Engineer: The target is a Fic family protein from Halobacteria: MIENIREYIEESNKIEGVHEEQAVENSLAAWQYLQGKERLTHEVIRQAHLRIMERRQPDIAGEYRDCRVYVGGHVPPEPEQVKQLMTELLGAANRPETPVDALRWHVRFEKIHPFADGNGRVGRMLYWWHCRQIGVTPILFRAMDREGYYGLFRGGDASAD

The starting nanobody is: QVKLEESGGGLVQAGRSLRLSCAASEHDDRIFATGWFRQAPGKERESVAVITTIGGLPSYADSVKGRFTISRDNAKKTLYLQMNSLKPEDTAVYYCAAFYLDEDEPDSWGQGTQVTVSS

Folding the sequences together gives this model.
């Protein structure tokens, strides 16, 4: 059980170089939205991203990307593949049942990289949501330990966003 | 596939401590996390603690948080579980496991070690 969601949000934002109090409030709104959900769908994920990003980047908020992106020397899937890959990830066979499942799901989400920006913050929040469903306290990825966190992706990305 | 061998199980009185070890046969860069799981008689296997291979980031089941500590010694290729303040409900067969990101690679599991906590 997460006892201090604000601490998780602050560290998650710092990983992405985001320090503003308004960004913390936006992420809190996204977290509150997710608490009412029994499962993740395309719409739920897009609505979480919308709340996180709408104020600062309204042109991309809440929409899967329509552009190619490059992340730490890796090339994520073509934009035309994003919806199908996310459909597969959201399938019942991939629903996390253990803490390692939640971590694996998080890594797969980031490799799909479905948004033009904000993937790290959304992805970590979805990881927290999965941990809550399972009944475990998520790993707190601290900004000071981001090198170890990025090691989960083997690409060493500077930013998941 | 890495081969895993647990040791350190046994019979222990409630309130006491026990340390489990899990030796890996080789280093395998494809493993992203390792952990301890347990299965009590008549119950399903449950996660106890997991630690990432890079960064050493641990996660614990709520029932053991504050009492158990997972750690790795990379030079010895060994995973540890320090179990303090043991309770009778911690009685189970404890398994270590290594997890791969690639879903086509099956996870590796040890054969298990029995931990019995008496009143």
């Amino acid at each position: 059980m997460i006892e201090n969601i604000r601490e998780y949000i602050e560290e998650s934002n710092k990983i992405e170089g985001v320090h503003e109090e308004q960004a913390v409030e936006n992420s809190l709104a996204a977290w509150q939205y997710l608490q009412g959900k029994e499962r993740l769908t395309h719409e739920v994920i897009r609505q979480a991203h919308l709340r996180i990003m709408e104020r600062r980047q309204p042109d991309i908020a809440g929409e899967y990307r329509d552009c190619r992106v490059y992340v730490g020397g890796h090339v994520p899937p073509e934009p035309e593949q994003v919806k199908q890959l996310m459909t597969e990830l959201l399938g019942a066979a991939n629903r996390p049942e253990t803490p390692v499942d939640a971590l694996r799901w998080h890594v797969r989400f980031e490799k799909i990289h479905p948004f033009a920006d904000g993937n790290g913050r959304v992805g970590r929040m979805l990881y927290w949501w999965h941990c809550r469903q399972i009944g475990v306290t998520p790993i707190l990825f601290r900004a000071m330990d981001r090198e170890g966190y990025y090691g989960l992706f083997r690409g060493g990305d500077a930013s998941a966003d | 596939q890495v081969k895993l061998e647990e040791s350190g199980g046994g019979l222990v009185q409630a309130g006491r401590s026990l340390r489990l070890s899990c030796a890996a046969s080789e280093h395998d860069d494809r493993i992203f996390a390792t952990g301890w799981f347990r299965q009590a008689p008549g119950k399903e296997r449950e996660s106890v603690a997991v630690i990432t291979t890079i960064g050493g980031l641990p996660s614990y089941a709520d029932s053991v948080k504050g009492r158990f500590t997972i750690s790795r010694d990379n030079a010895k290729k060994t995973l540890y579980l320090q179990m303090n303040s043991l309770k009778p409900e911690d009685t189970a067969v404890y398994y270590c496991a290594a997890f791969y990101l690639d879903e086509d690679e099956p996870d590796s599991w040890g054969q298990g070690t029995q931990v019995t906590v008496s009143s």

Analyst: All structures and binding outcomes here are computed predictions, not measurements.

Engineer: Numbering each chain sequentially, what does G55S+P58K in the binder's CDR2 do?

Analyst: The modelled interaction gets much weaker. G55 only grazes target G148, and P58 target I139, yet the variant has no reliable pose. Glycine and proline may set the loop's shape, though neither swap can be blamed alone.

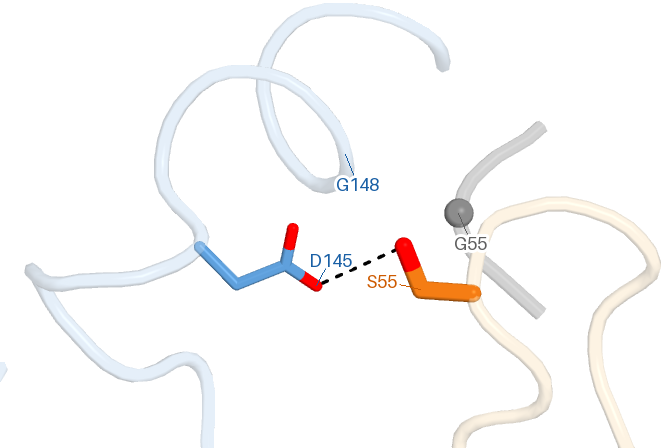
G55S is shown near target D145 and G148, with the old side chain gray, the new one orange and target residues blue. Each close-up shows one of several predicted models, with close polar atoms joined by dashes; the discussion ignores those that don't recur across predictions.

Engineer: What about L101D in CDR3?

Analyst: It greatly weakens the modelled interaction. The leucine rests against target V107, whereas aspartate leaves the binder without a dependable placement. A charged group probably suits that nonpolar contact poorly.

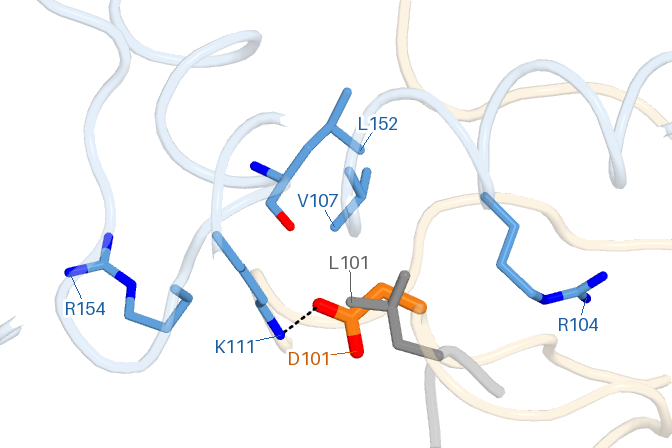
L101D is shown with target R104, V107 and L152.

Engineer: And D29E in CDR1?

Analyst: Predicted binding is about the same. The backbone of D29 hydrogen-bonds to target R154, while the longer glutamate makes no lasting contact, so that bond looks dispensable.

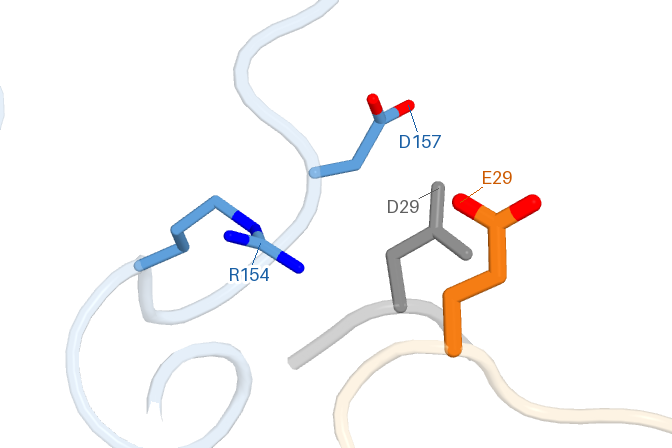
D29E is shown with target R154 and D157.

Engineer: How does F99V in CDR3 fare?

Analyst: The modelled interaction becomes far weaker. F99 lies against target V100, and with valine no convincing pose emerges. Both side chains are hydrophobic, so the ring's reach or shape may be what matters.

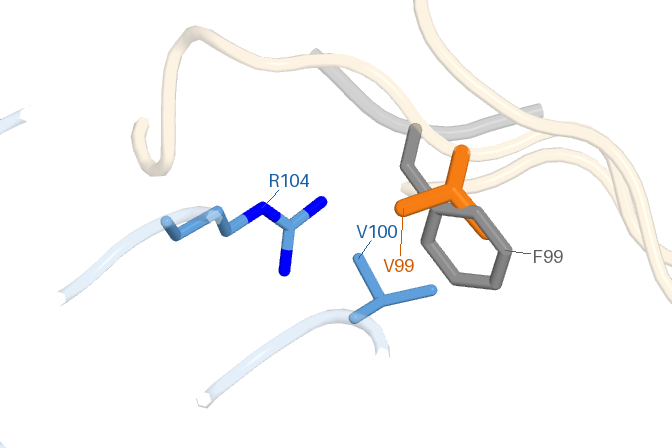
F99V appears beside target V100 and R104.

Engineer: Back in CDR1, what does D29A do?

Analyst: The modelled interaction is essentially unchanged. Alanine gives up the backbone bond to target R154 and just brushes target G155. As with glutamate, this suggests position 29 contributes little.

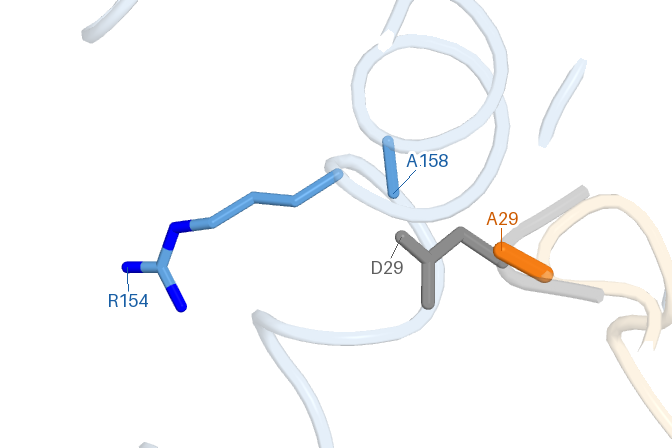
D29A is shown with target R154 and A158.

Engineer: What about F99I+D107Y, both in CDR3?

Analyst: This design is much weaker in the model, so the start remains the running best. Beforehand, F99 meets target V100 and D107 forms a salt bridge with target R104; afterwards the pose is uncertain. Losing the ring would fit the F99V result, but the tyrosine may also contribute.

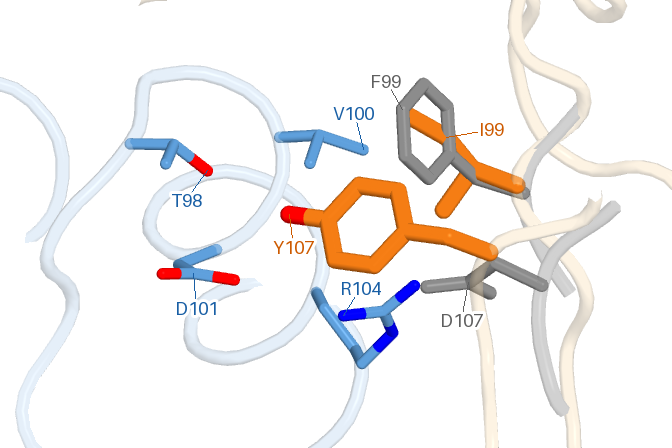
F99I+D107Y is laid onto the earlier pose, beside target V100 and R104.

Engineer: And R30Q+I54Y, in CDR1 and CDR2?

Analyst: The modelled interaction gets stronger, making this the running best. Position 30 skims target R154 with either residue, and tyrosine sits against target G151 as isoleucine does. Binder E103 loses its salt bridge to target R108. A broad ring might better cover the helix surface left open by glycine, but the contacts don't explain the gain or show which swap supplies it.

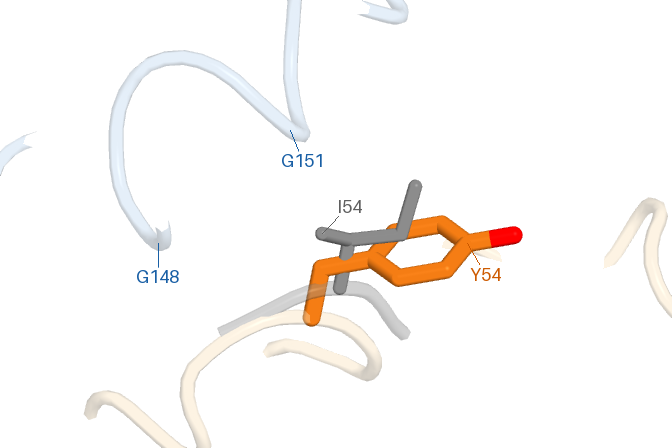
I54Y appears with target G148 and G151.

Engineer: Carrying those forward, what does F32H+Y100M do, in CDR1 and CDR3?

Analyst: It makes the modelled interaction much weaker. F32 nestles among target V100, L103, R104 and L152. Histidine keeps only L152, adding a hydrogen bond to the backbone of target G151. Methionine loses Y100's backbone bond to target R104. The binder also shifts, parting its S47 from target P99 and its L57 from target F141. Histidine may be too polar for this largely hydrophobic patch, although its effect isn't isolated.

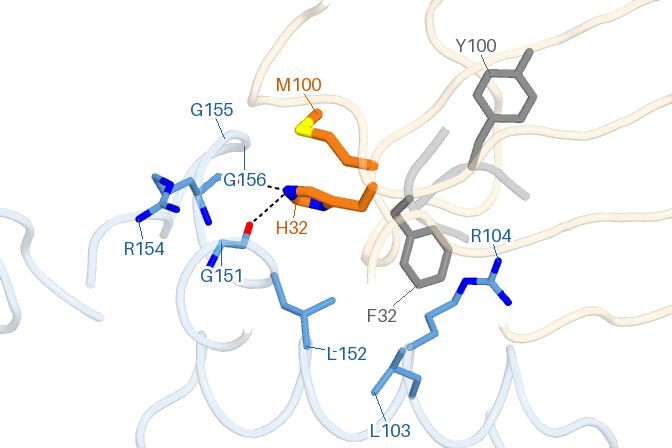
F32H+Y100M is shown with target L103, R104, G151 and L152.

Engineer: How about G55L+E103W, in CDR2 and CDR3?

Analyst: Predicted binding weakens sharply. In the running best, G55 lies at the edge of target G148 and E103 leans on target R104. With both enlarged, the binder has no trustworthy pose. Either could cause crowding, and the loop may need glycine's flexibility.

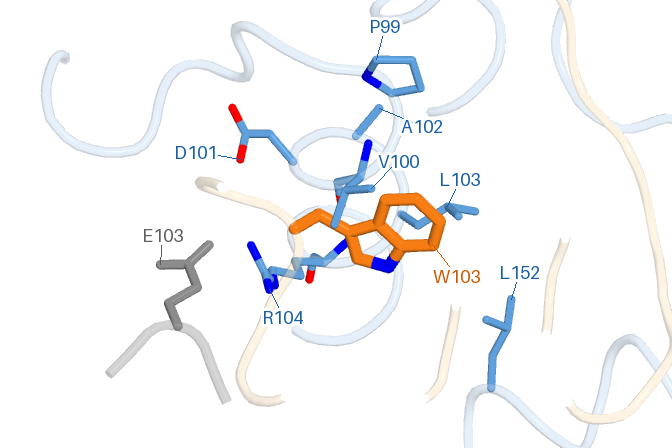
E103W is laid onto the earlier pose, with target V100, L103 and R104.

Engineer: What happens with L57W+L101G, in those same loops?

Analyst: The modelled interaction is far weaker. L57 contacts target I139 and F141, and L101 target V107, but the variant cannot be placed with confidence. Tryptophan may be too bulky, while glycine removes a hydrophobic side chain and may loosen CDR3.

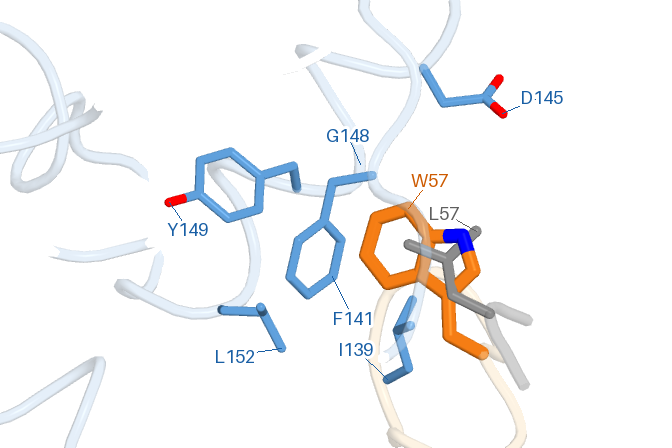
L57W appears among target I139, F141, Y149 and L152.

Engineer: And L57M+P58Y in CDR2?

Analyst: The modelled interaction holds about level, so neither swap is kept. Flexible methionine retains target I139 and F141 and also reaches G148, Y149 and L152, without an overall benefit. Tyrosine, like proline, only grazes target I139, so proline at 58 seems unnecessary in this pairing.

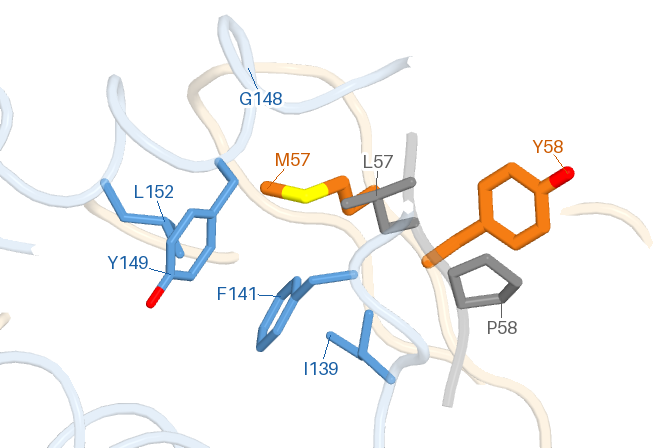
L57M+P58Y is shown with target I139, F141, G148, Y149 and L152.

Engineer: What does S59T+Y100N do, in CDR2 and CDR3?

Analyst: The modelled interaction gets weaker. S59 hydrogen-bonds to the backbone of target T137 and touches I139, whereas threonine meets target T98 and P99 in a shifted pose. Asparagine loses Y100's backbone bond to target R104. The shift resembles that with F32H+Y100M, hinting that Y100 helps orient the binder, though it is never swapped alone.

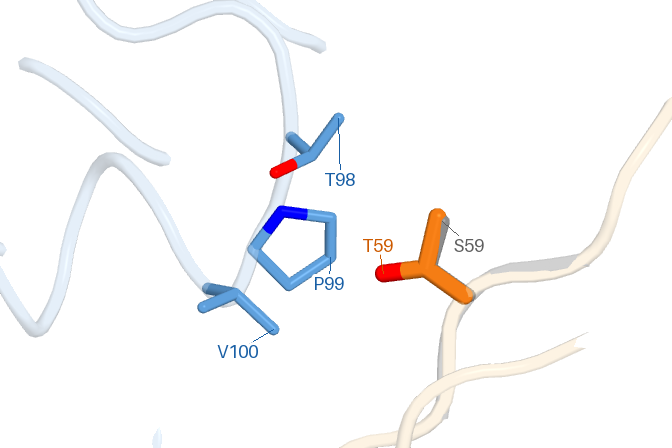
S59T is shown with target T98, P99 and V100, the old binder laid onto the new pose.

Engineer: What about D107S in CDR3?

Analyst: It strengthens the modelled interaction and joins R30Q+I54Y in the running best. The salt bridge to target R104 disappears, serine makes no stable contact, and binder framework residue D62 gains contact with target G135. These contacts don't readily explain the gain. A salt bridge must repay the cost of stripping water from its charges, and this one may not.

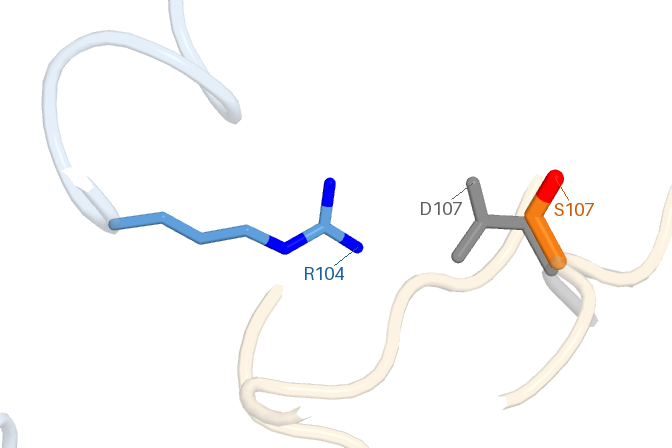
D107S appears beside target R104.

Engineer: From there, how does Y54Q+E103R fare, in CDR2 and CDR3?

Analyst: The modelled interaction becomes much weaker. Glutamine still meets target G151, but arginine only skims target R104 and R108, where glutamate rests against R104. Binder D104 gains a salt bridge to target R108, yet binder V50 loses target P99, and binder Y60 its backbone bond to target T137. Repulsion between arginines or loss of the aromatic ring could be responsible.

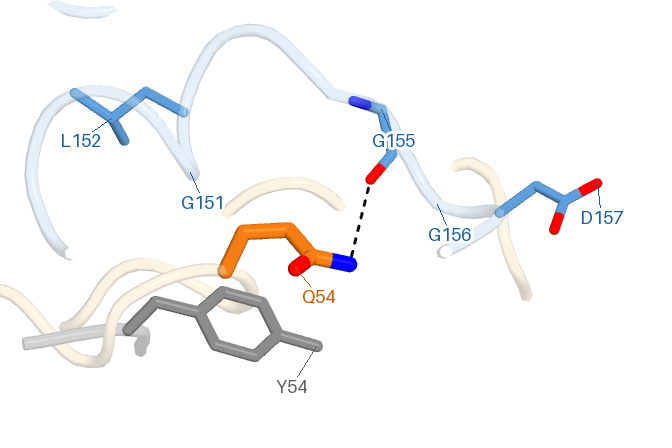
Y54Q is shown with target G151, L152 and G155.

Engineer: And L101I in CDR3?

Analyst: Predicted binding is far weaker. Here leucine lies against target R104 and V107, with a backbone hydrogen bond to R104, while isoleucine hardly reaches R104. Isoleucine branches closer to the backbone, so shape appears to matter as well as hydrophobicity.

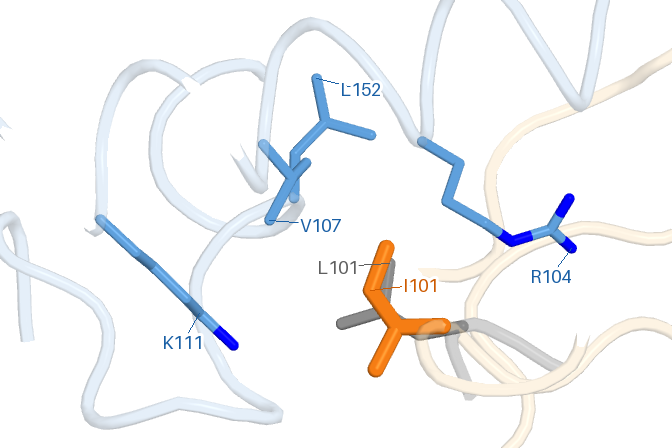
L101I appears with target R104, V107 and L152.

Engineer: What does T34L+Y54F do, in CDR1 and CDR2?

Analyst: The modelled interaction gets much stronger, and this becomes the running best. Position 34 has no persistent target contact with either residue. The pose shifts, and the ring at 54 moves from target G151 to F141, G148, Y149 and L152. Binder L57 leaves target I139 and F141 to pair backbone to backbone with L140. Binder T52 takes up target I139, the backbone of binder G56 bonds to target D145, and binder D62 loses its bond to target M1. Removing the hydroxyl plausibly lets the ring settle into a hydrophobic site, but L34 may reshape the binder from within, so the credit belongs to the pair.

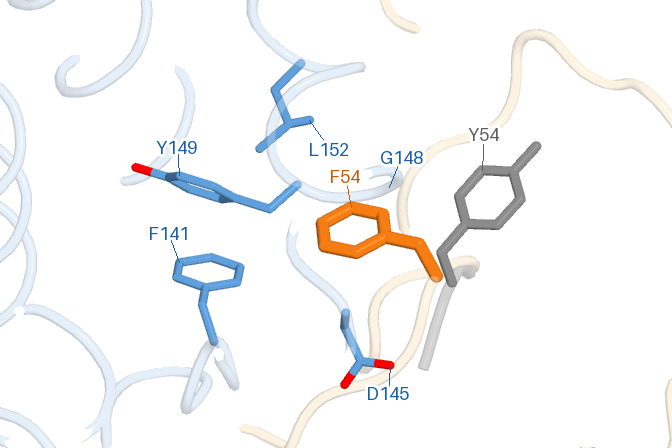
Y54F is shown with target F141, G148, Y149 and L152, the old binder laid onto the new pose.

Engineer: Which design is best overall?

Analyst: The one carrying R30Q+T34L+I54F+D107S, with a confidently modelled interface and much stronger predicted binding than the start: QVKLEESGGGLVQAGRSLRLSCAASEHDDQIFALGWFRQAPGKERESVAVITTFGGLPSYADSVKGRFTISRDNAKKTLYLQMNSLKPEDTAVYYCAAFYLDEDEPSSWGQGTQVTVSS

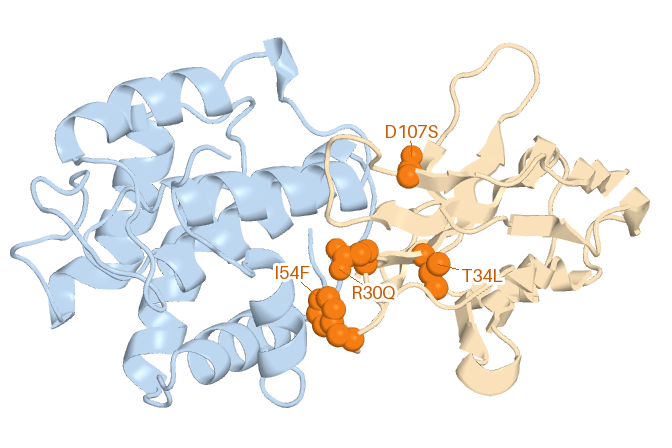
The final complex shows the target pale blue and the binder pale orange, with side chains that differ from the start as orange spheres.

Engineer: What does this target want from a binder?

Analyst: The predictions favor well-fitted hydrophobic side chains against its helices. Binder F32 covers target V100, L103, R104 and L152, while F54 sits among target F141, G148, Y149 and L152. Phenylalanine is preferred at 99, against target V100, and leucine at 101, now against target L152. Binder F37, S47 and V50 extend the contact over target T98 to V100.

They also favor hydrogen bonds involving the backbone, which probably depend on loop shape. Binder G56, L57, S59, Y60 and D62 bond to the target's loops, with D62 adding a salt bridge to target R132, and the backbones of binder Y100 and P106 hold target R104.

Binder position 29 is tolerant, and serine is favored over aspartate at 107 despite the lost salt bridge. The predictions argue against valine at 99 and aspartate or isoleucine at 101. Less certainly, since the swaps come in pairs, they discourage replacing G55 or Y100, putting histidine at 32 or glutamine at 54, and placing a bulky or positive side chain at 103.